# Reshaping a nanobody against 7,8-dihydroneopterin aldolase

The target is 7,8-dihydroneopterin aldolase from Actinomycetota: MEIRVEGLEIYAHHGATAEERATGGRYVLDVVLFVSACRAGETDALADTIDYGAVVGRVVEVVRGDSYRLLERLATVVAEDLLARFPVDRVWVRVAKPQPPLDAVVAAAAVTVELTRPLT

The starting nanobody, numbered sequentially rather than by an antibody scheme, is: QVQLVETGGGLVQAGGSLRLSCAASGSTISNYAMGWFRQAPGKEREFVATIWAYTNLPYYADSVKGRFTISRDNGKNMVYLQMHSLKPEDTAIYYCAAEKVSIRSSRRGPVYWGQGTQVTVSS

Structure prediction before any mutation:
């Protein structure tokens, strides 16, 4: 089973240069939580599901917390935090920076990571 | 690629405390998830605790929550398990484990294991 949070927009302060980090920018995150043993579809019980509102709250807190130079690191920290706090087997995270400051016009620069729960 | 050596096991009375250490060599542990597992005689090896590579967040088995604390020191390449309020059912061989966090693939790499250290809790 997959639980998805799509198109989460967050204003935050990341980037390779001090100027980019000081200015901040908009980031768009997509998150997929993979659950192999979710009973909510069978039981209709809140205790048997993952609260996607709580997932959104954690992602916002992580993205607005520390500042990172690389999108790869930001995505990895988000994925690791979700694995540490939710009962999921695997997490997929996409972090996009819309309209990146490049000589070319592109819709976004993005990084995707996928982490499986270690030591299981 | 990484070698793990546990120390600090021994005999302790119920209610006592013990600190296990895991020395890693061959690679830095900074990008490894680290953990402790235990195995009592005749039982399957069971999860005790993990500590994440980048967030440093601990996660515990229900049976040890509030009594055990996992920590790491990447500068010394060490992982620790502080055990308090020990019970006879905590008696086991304790193993340190390491798994590299891979950001380029969903495929899991190998898990590296130490040789184990015996913890015996007497009543």
């Amino acid at each position: 089973m997959e639980i998805r949070v799509e198109g989460l927009e967050i204003y935050a302060h990341h980037g390779a240069t001090a100027e980019e980090r000081a200015t901040g920018g908009r980031y768009v995150l997509d998150v997929v939580l993979f659950v192999s043993a979710c009973r909510a579809g069978e039981t209709d019980a809140l205790a048997d599901t993952i609260d996607y509102g709580a997932v959104v709250g954690r992602v916002v807190e992580v993205v607005r917390g520390d500042s990172y130079r690389l999108l790869e690191r930001l995505a990895t920290v988000v994925a690791e935090d979700l694995l540490a706090r939710f009962p999921v087997d695997r997490v997929w995270v996409r972090v996009a920076k819309p309209q990146p400051p490049l000589d070319a016009v592109v819709a976004a620069a993005a990084v995707t990571v996928e982490l499986t729960r270690p030591l299981t | 690629q990484v070698q793990l050596v546990e120390t600090g096991g021994g005999l302790v009375q119920a209610g006592g405390s013990l600190r296990l250490s895991c020395a890693a060599s061959g690679s830095t542990i900074s990008n490894y998830a680290m953990g402790w597992f235990r195995q009592a005689p005749g039982k399957e090896r069971e999860f005790v605790a993990t500590i994440w590579a980048y967030t440093n967040l601990p996660y515990y088995a229900d049976s040890v929550k509030g009594r055990f604390t996992i920590s790491r020191d990447n500068g010394k390449n060490m992982v620790y398990l502080q055990m308090h309020s020990l019970k006879p059912e905590d008696t086991a061989i304790y193993y340190c484990a390491a798994e590299k966090v891979s950001i380029r693939s969903s495929r899991r790499g190998p898990v590296y294991w130490g040789q184990g250290t015996q913890v015996t809790v007497s009543s």

All structures and binding outcomes here are computational predictions, and none has been measured.

## Around the target's C-terminal tail

The short version for serine in place of the binder's Glu99: likely much worse binding. In the starting design this CDR3 glutamate lies against the target's Pro118 and Leu119 and hydrogen-bonds to the Leu119 backbone. Serine is probably too short to do either job, and the complex can no longer be modelled reliably. Glu99 stays.

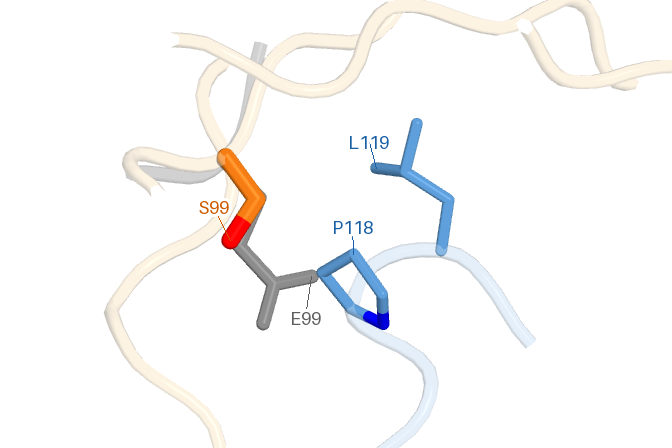
Serine in place of Glu99, with the old side chain in gray, the new one in orange, and the target's Pro118 and Leu119 in blue. Dashes in these pictures mark polar contacts in a single prediction; the discussion ignores those that don't recur across predictions.

With leucine in place of Ala33, in CDR1, engagement with the target likely fades sharply. The alanine methyl rests on the target's Pro118, while the leucine variant finds no convincing placement. I suspect there is no room for a larger side chain, and Ala33 is kept.

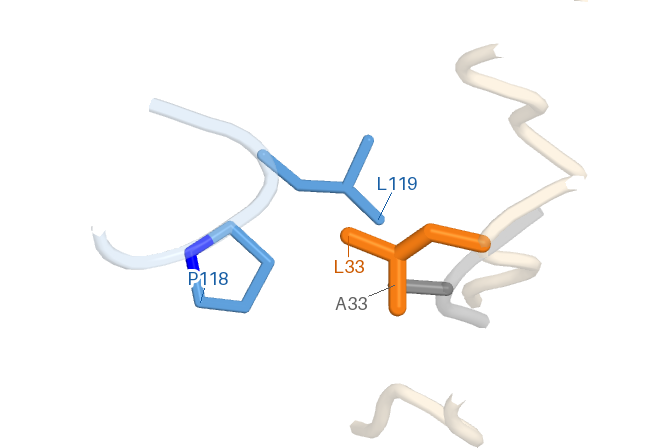
Leucine in place of Ala33, beside the target's Pro118 and Leu119.

The binder with phenylalanine in place of Ala98 is predicted to grip less tightly. This CDR3 alanine only grazes the target's Leu119, and with the ring present the binding mode becomes uncertain. The added bulk may disturb the base of the loop, so the starting design still stands.

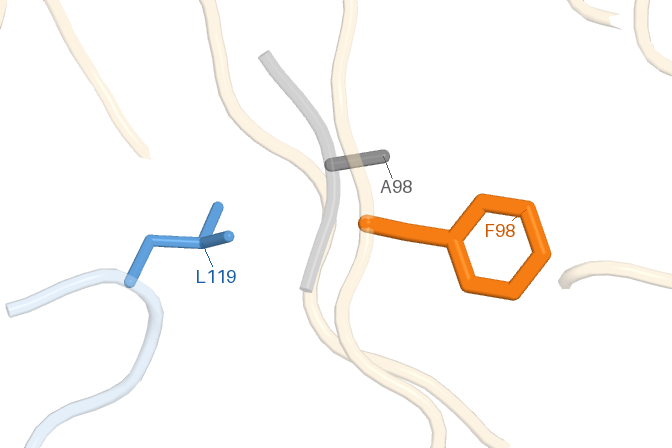
Phenylalanine in place of Ala98, near the target's Leu119.

## CDR3 and the target's strand

For glutamate in place of Ser102, the short answer is likely no change. The serine brushes the target's Glu114 and Leu115, and the glutamate brushes only Leu115. Neither seems to contribute much, and the mutation is not carried forward.

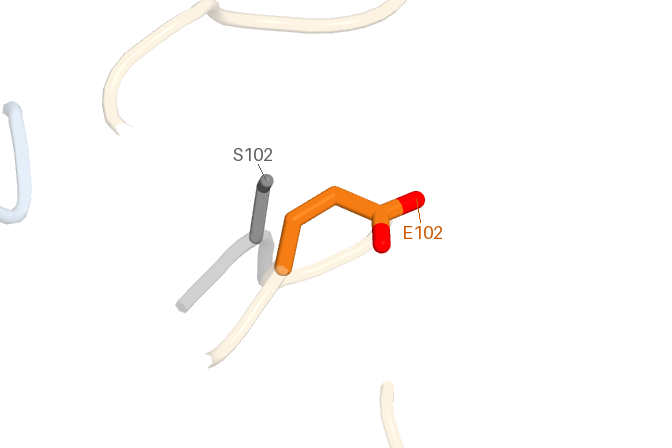
Glutamate in place of Ser102, with no target residue close enough to be drawn.

With glycine in place of Ser105, engagement likely intensifies. The serine hardly reaches the target's Glu114, whereas the glycine backbone hydrogen-bonds to the Glu114 backbone and to Thr116. The binder's Ile103 also leaves the target's Thr76, settles against Leu115 and forms its own main-chain bond with Glu114, although the binder's Ser106 loses contact with that glutamate.

Glycine allows backbone angles that other residues resist, which probably lets CDR3 line up along the target's strand. This variant becomes the best design so far.

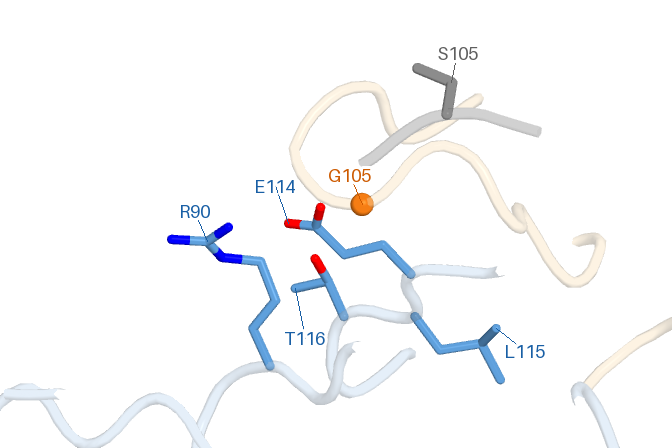
Glycine in place of Ser105, with the old binder laid onto the new pose beside the target's Arg90, Glu114, Leu115 and Thr116.

## CDR2 and the target's helix

The form with glutamine in place of Tyr54 is expected to grip far less tightly than the best design so far. The tyrosine lies across the target's Arg73, Thr76 and Glu80, and its backbone hydrogen-bonds to Glu80. The variant yields no dependable complex, perhaps because a flexible amide cannot replace the ring's flat surface.

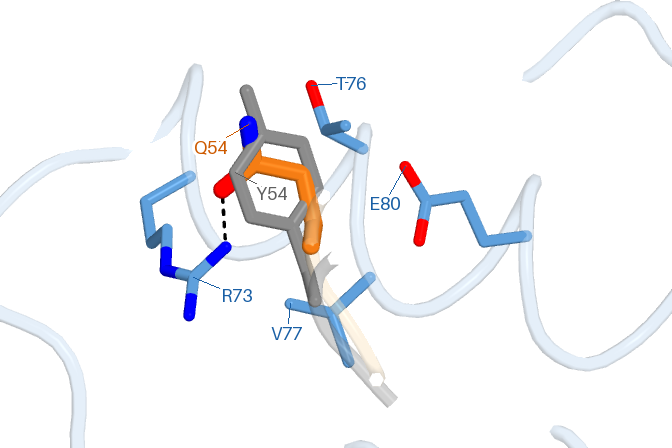
Glutamine in place of Tyr54, facing the target's Arg73, Thr76, Val77 and Glu80.

In brief, asparagine in place of Tyr54 likely binds much worse. Shorter than glutamine and also polar, it presumably covers little of the helix surface that the ring occupies, and the binder's position is again unresolved. Tyr54 stays.

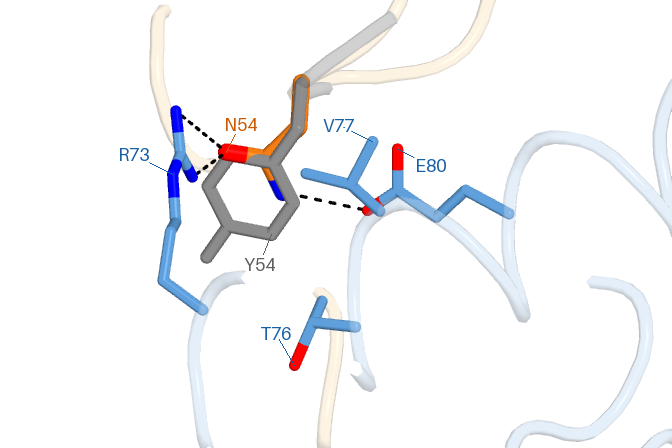
Asparagine in place of Tyr54, facing the target's Arg73, Thr76, Val77 and Glu80.

With leucine in place of Trp52, engagement likely intensifies a great deal. Tryptophan touches the target's Glu80, Leu83, Ala84, Arg117 and Pro118, spanning helix and tail, and leucine keeps only Glu80, Ala84 and Pro118. The gains are nearby: the binder's Tyr59 now leans on the target's Arg117 and hydrogen-bonds to the Pro118 backbone, while the binder's Thr55 shifts from the target's Asp81 to Val77.

My reading is that the smaller hydrophobic side chain lets the rest of CDR2 seat better. Leu52 joins Gly105 in the best design so far.

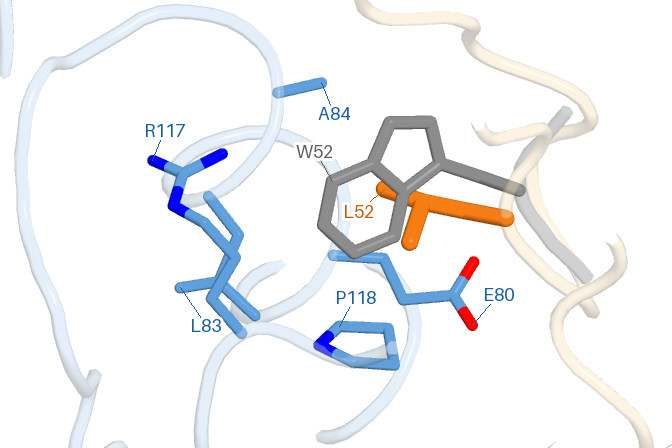
Leucine in place of Trp52, among the target's Glu80, Leu83, Ala84, Arg117 and Pro118.

The binder with phenylalanine in place of Tyr54 is predicted to grip about as tightly. The ring keeps its contacts with the target's Arg73, Thr76 and Glu80, and the backbone adds a hydrogen bond to Arg73. In CDR3, Ser106 gains contacts with the target's Arg90 and Thr116, while the binder's Arg104 and Gly105 lose their bonds to the strand. Given the amide variants, the ring appears to matter more than its hydroxyl. Tyrosine is retained.

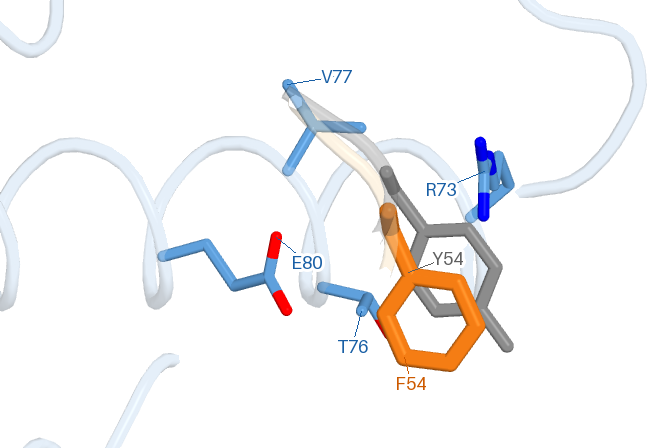
Phenylalanine in place of Tyr54, against the target's Arg73, Thr76, Val77 and Glu80.

The short version for tyrosine in place of Leu57: likely worse binding. Leucine covers the target's Asp81, Ala84 and Arg85, but tyrosine meets only Ala84. The binder's Thr55 also slips back from Val77 to Asp81 on the helix, and its Tyr59 loses the bond to the target's Pro118. The long, rigid ring may undo part of CDR2's new seating, and Leu57 is kept.

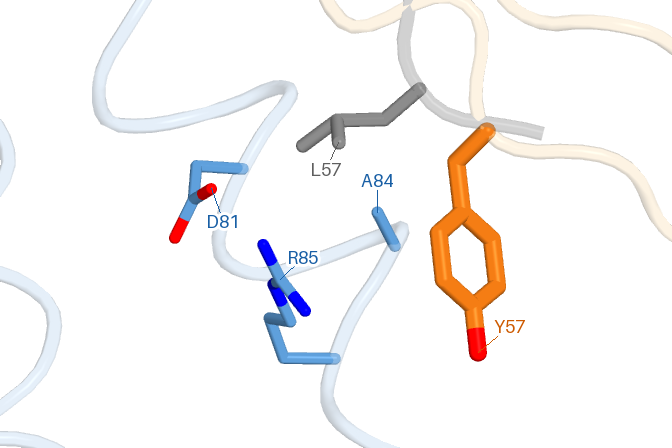
Tyrosine in place of Leu57, beside the target's Asp81, Ala84 and Arg85.

## Across tail, strand and helix

With isoleucine in place of Val111, in CDR3, engagement likely strengthens. Both side chains sit against the target's Leu119, so the contacts alone do not explain the gain. The extra carbon may simply fill the space beside that leucine more snugly. Ile111 is carried forward with Leu52 and Gly105.

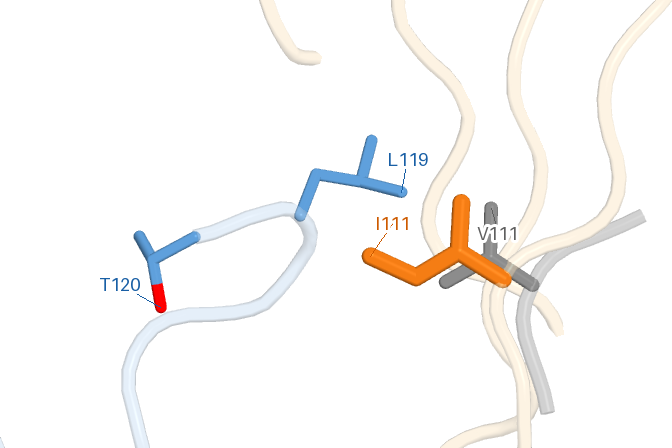
Isoleucine in place of Val111, next to the target's Leu119 and Thr120.

The form with tyrosine in place of Ile103 is expected to hold the target less tightly. This CDR3 isoleucine nestles against the target's Val113 and Leu115 while its backbone pairs with that of Glu114. Tyrosine keeps the nonpolar contacts and also reaches Thr76, but loses the main-chain hydrogen bond. That suggests backbone pairing is worth more here than added surface, and Ile103 stays.

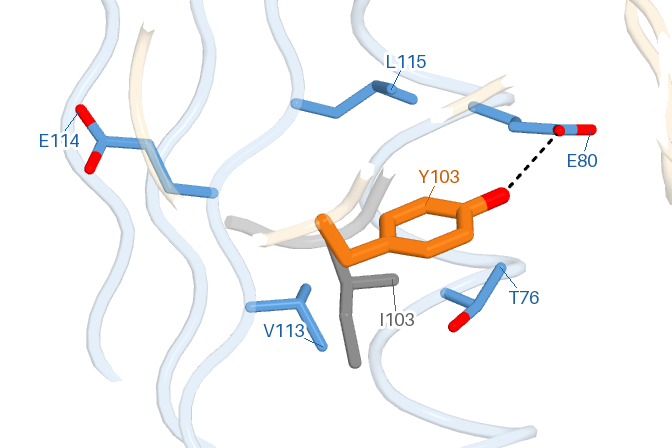
Tyrosine in place of Ile103, with the target's Thr76, Glu80, Val113, Glu114 and Leu115.

For phenylalanine in place of Tyr54, now alongside Ile111, the upshot is likely no change. The ring still meets the target's Thr76 and Glu80, and packing against Arg73 gives way to a backbone hydrogen bond. The binder's Tyr59 gains a hydrogen bond to the target's Arg117. The hydroxyl at position 54 again looks dispensable, but the mutation is not adopted.

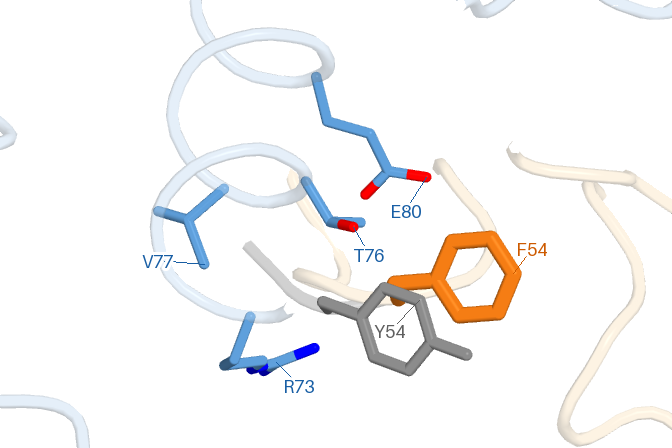
Phenylalanine in place of Tyr54, beside the target's Arg73, Thr76, Val77 and Glu80.

With tyrosine in place of Arg108, in CDR3, engagement likely falls steeply. Arginine runs along the target's Thr116 and hydrogen-bonds to Thr120 and the Arg117 backbone, whereas tyrosine makes no lasting contact. Arginine's reach and hydrogen-bond donors probably suit the end of the target chain in a way that a stiff ring cannot. Arg108 remains.

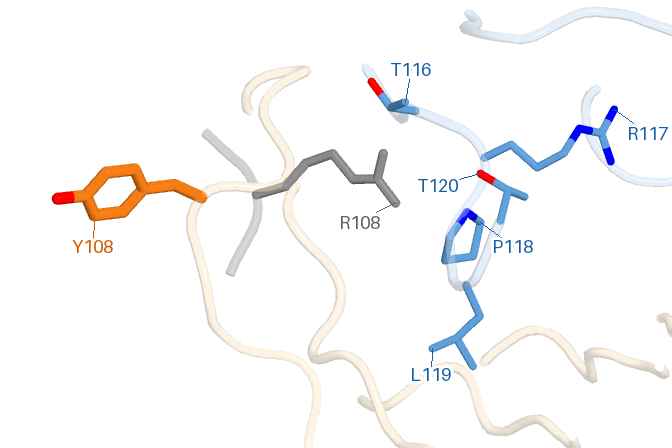
Tyrosine in place of Arg108, along the target's Thr116 through Thr120.

The binder with isoleucine in place of Glu99 is predicted to grip far less tightly. Although the target's Pro118 and Leu119 are nonpolar, an isoleucine side chain cannot hydrogen-bond to the Leu119 backbone, and no trustworthy arrangement emerges. Together with the serine variant, this suggests that the position needs both length and polarity. Glutamate is kept.

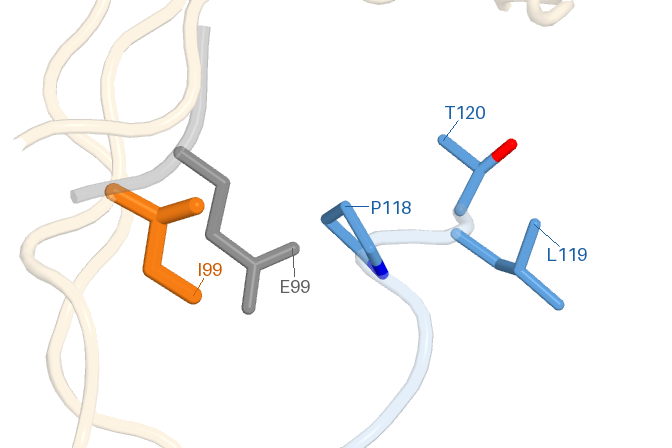
Isoleucine in place of Glu99, near the target's Pro118, Leu119 and Thr120.

In short, threonine in place of Gly35 likely binds much worse. This glycine at the end of CDR1 has only glancing contact with the target's Leu119, yet the variant cannot be placed with confidence. A branched side chain may take up the room that leucine needs, or disturb the nanobody's own packing. Gly35 stays.

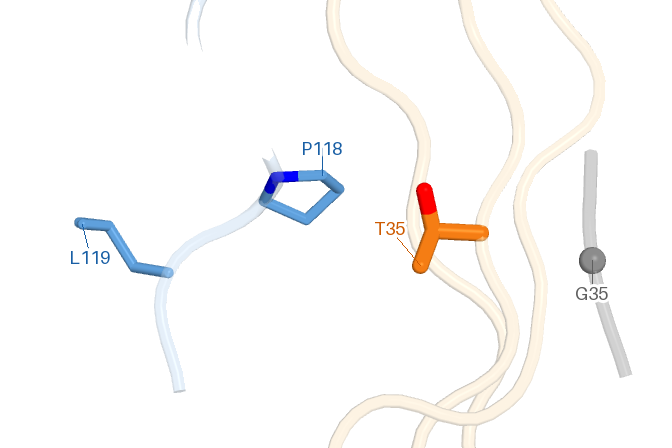
Threonine in place of Gly35, near the target's Pro118 and Leu119.

## CDR2 around the target's Glu80

With alanine in place of Thr55, engagement likely holds steady. Alanine gives up the contact with the target's Val77 and the side-chain hydrogen bond to Glu80, but still touches Glu80 and bonds to it through the backbone. Elsewhere, the binder's Tyr59 gains contacts with the target's Ala84 and Arg117, and the binder's Ala97 meets the target's Leu119. Either these compensate or the threonine hydroxyl adds little. The best design so far keeps Thr55.

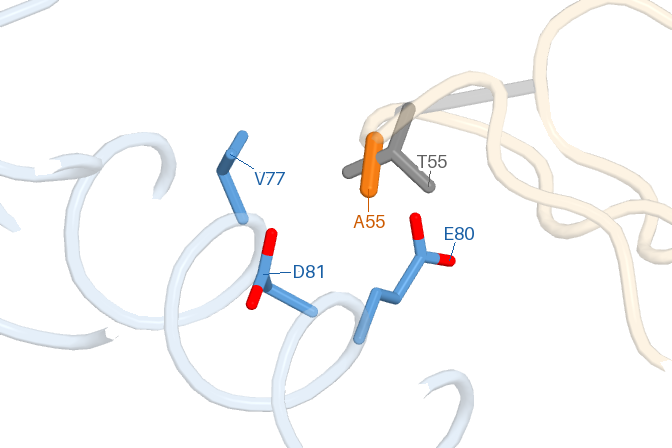
Alanine in place of Thr55, beside the target's Val77, Glu80 and Asp81.

The form with lysine in place of Leu52 is expected to grip far less tightly. Leucine fits among the target's Glu80, Ala84 and Pro118, while lysine leaves the complex without a well-defined structure. A salt bridge to Glu80 might look plausible, but placing a charge against alanine and proline probably costs more than it returns. Leu52 is retained.

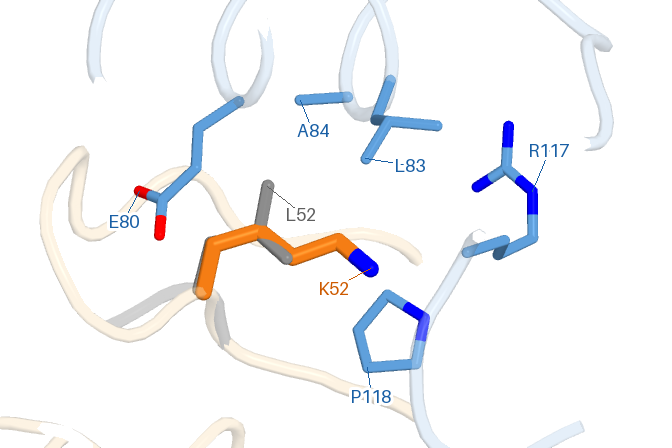
Lysine in place of Leu52, with the variant laid onto the earlier design's pose among the target's Glu80, Leu83, Ala84, Arg117 and Pro118.

## The whole interface

The best design overall has leucine in place of Trp52, glycine in place of Ser105 and isoleucine in place of Val111. Its interface is modelled with confidence, and it is predicted to bind far better than the starting nanobody.

Its sequence is: QVQLVETGGGLVQAGGSLRLSCAASGSTISNYAMGWFRQAPGKEREFVATILAYTNLPYYADSVKGRFTISRDNGKNMVYLQMHSLKPEDTAIYYCAAEKVSIRGSRRGPIYWGQGTQVTVSS

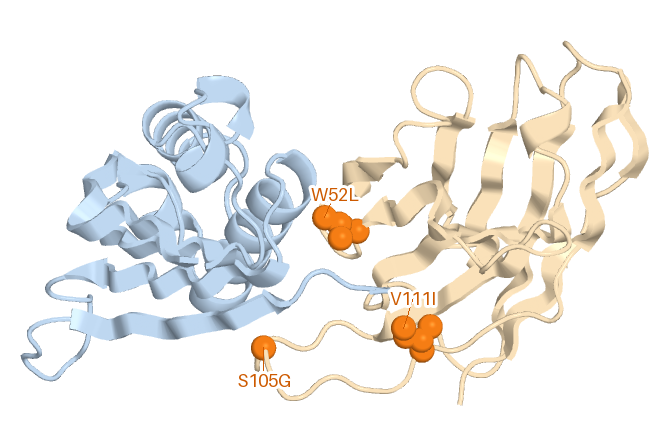
The whole final complex, with the target in pale blue, the binder in pale orange, and the side chains that differ from the start as orange spheres.

At the target's tail, the predictions favor a close fit around Pro118 and Leu119, supplied by the binder's Ala33, Phe37 and Ile111, with the long polar side chains of Glu99 and Arg108 providing hydrogen bonds. Along the target's strand, they favor main-chain pairing with Glu114, supported by isoleucine at binder position 103 and glycine at 105. On the helix, they favor CDR2 backbone bonds to the target's Glu80, leucines at binder positions 52 and 57, and an aromatic ring at 54, either tyrosine or phenylalanine. Alanine at 55 and glutamate at 102 appear tolerated.

The predictions argue against added bulk at binder positions 33, 35 and 98, tryptophan or lysine at 52, amides at 54, serine or isoleucine at 99, and tyrosine at 57, 103 or 108. Overall, they favor side chains that fit the available space and leave the binder's backbone free to hydrogen-bond to the target.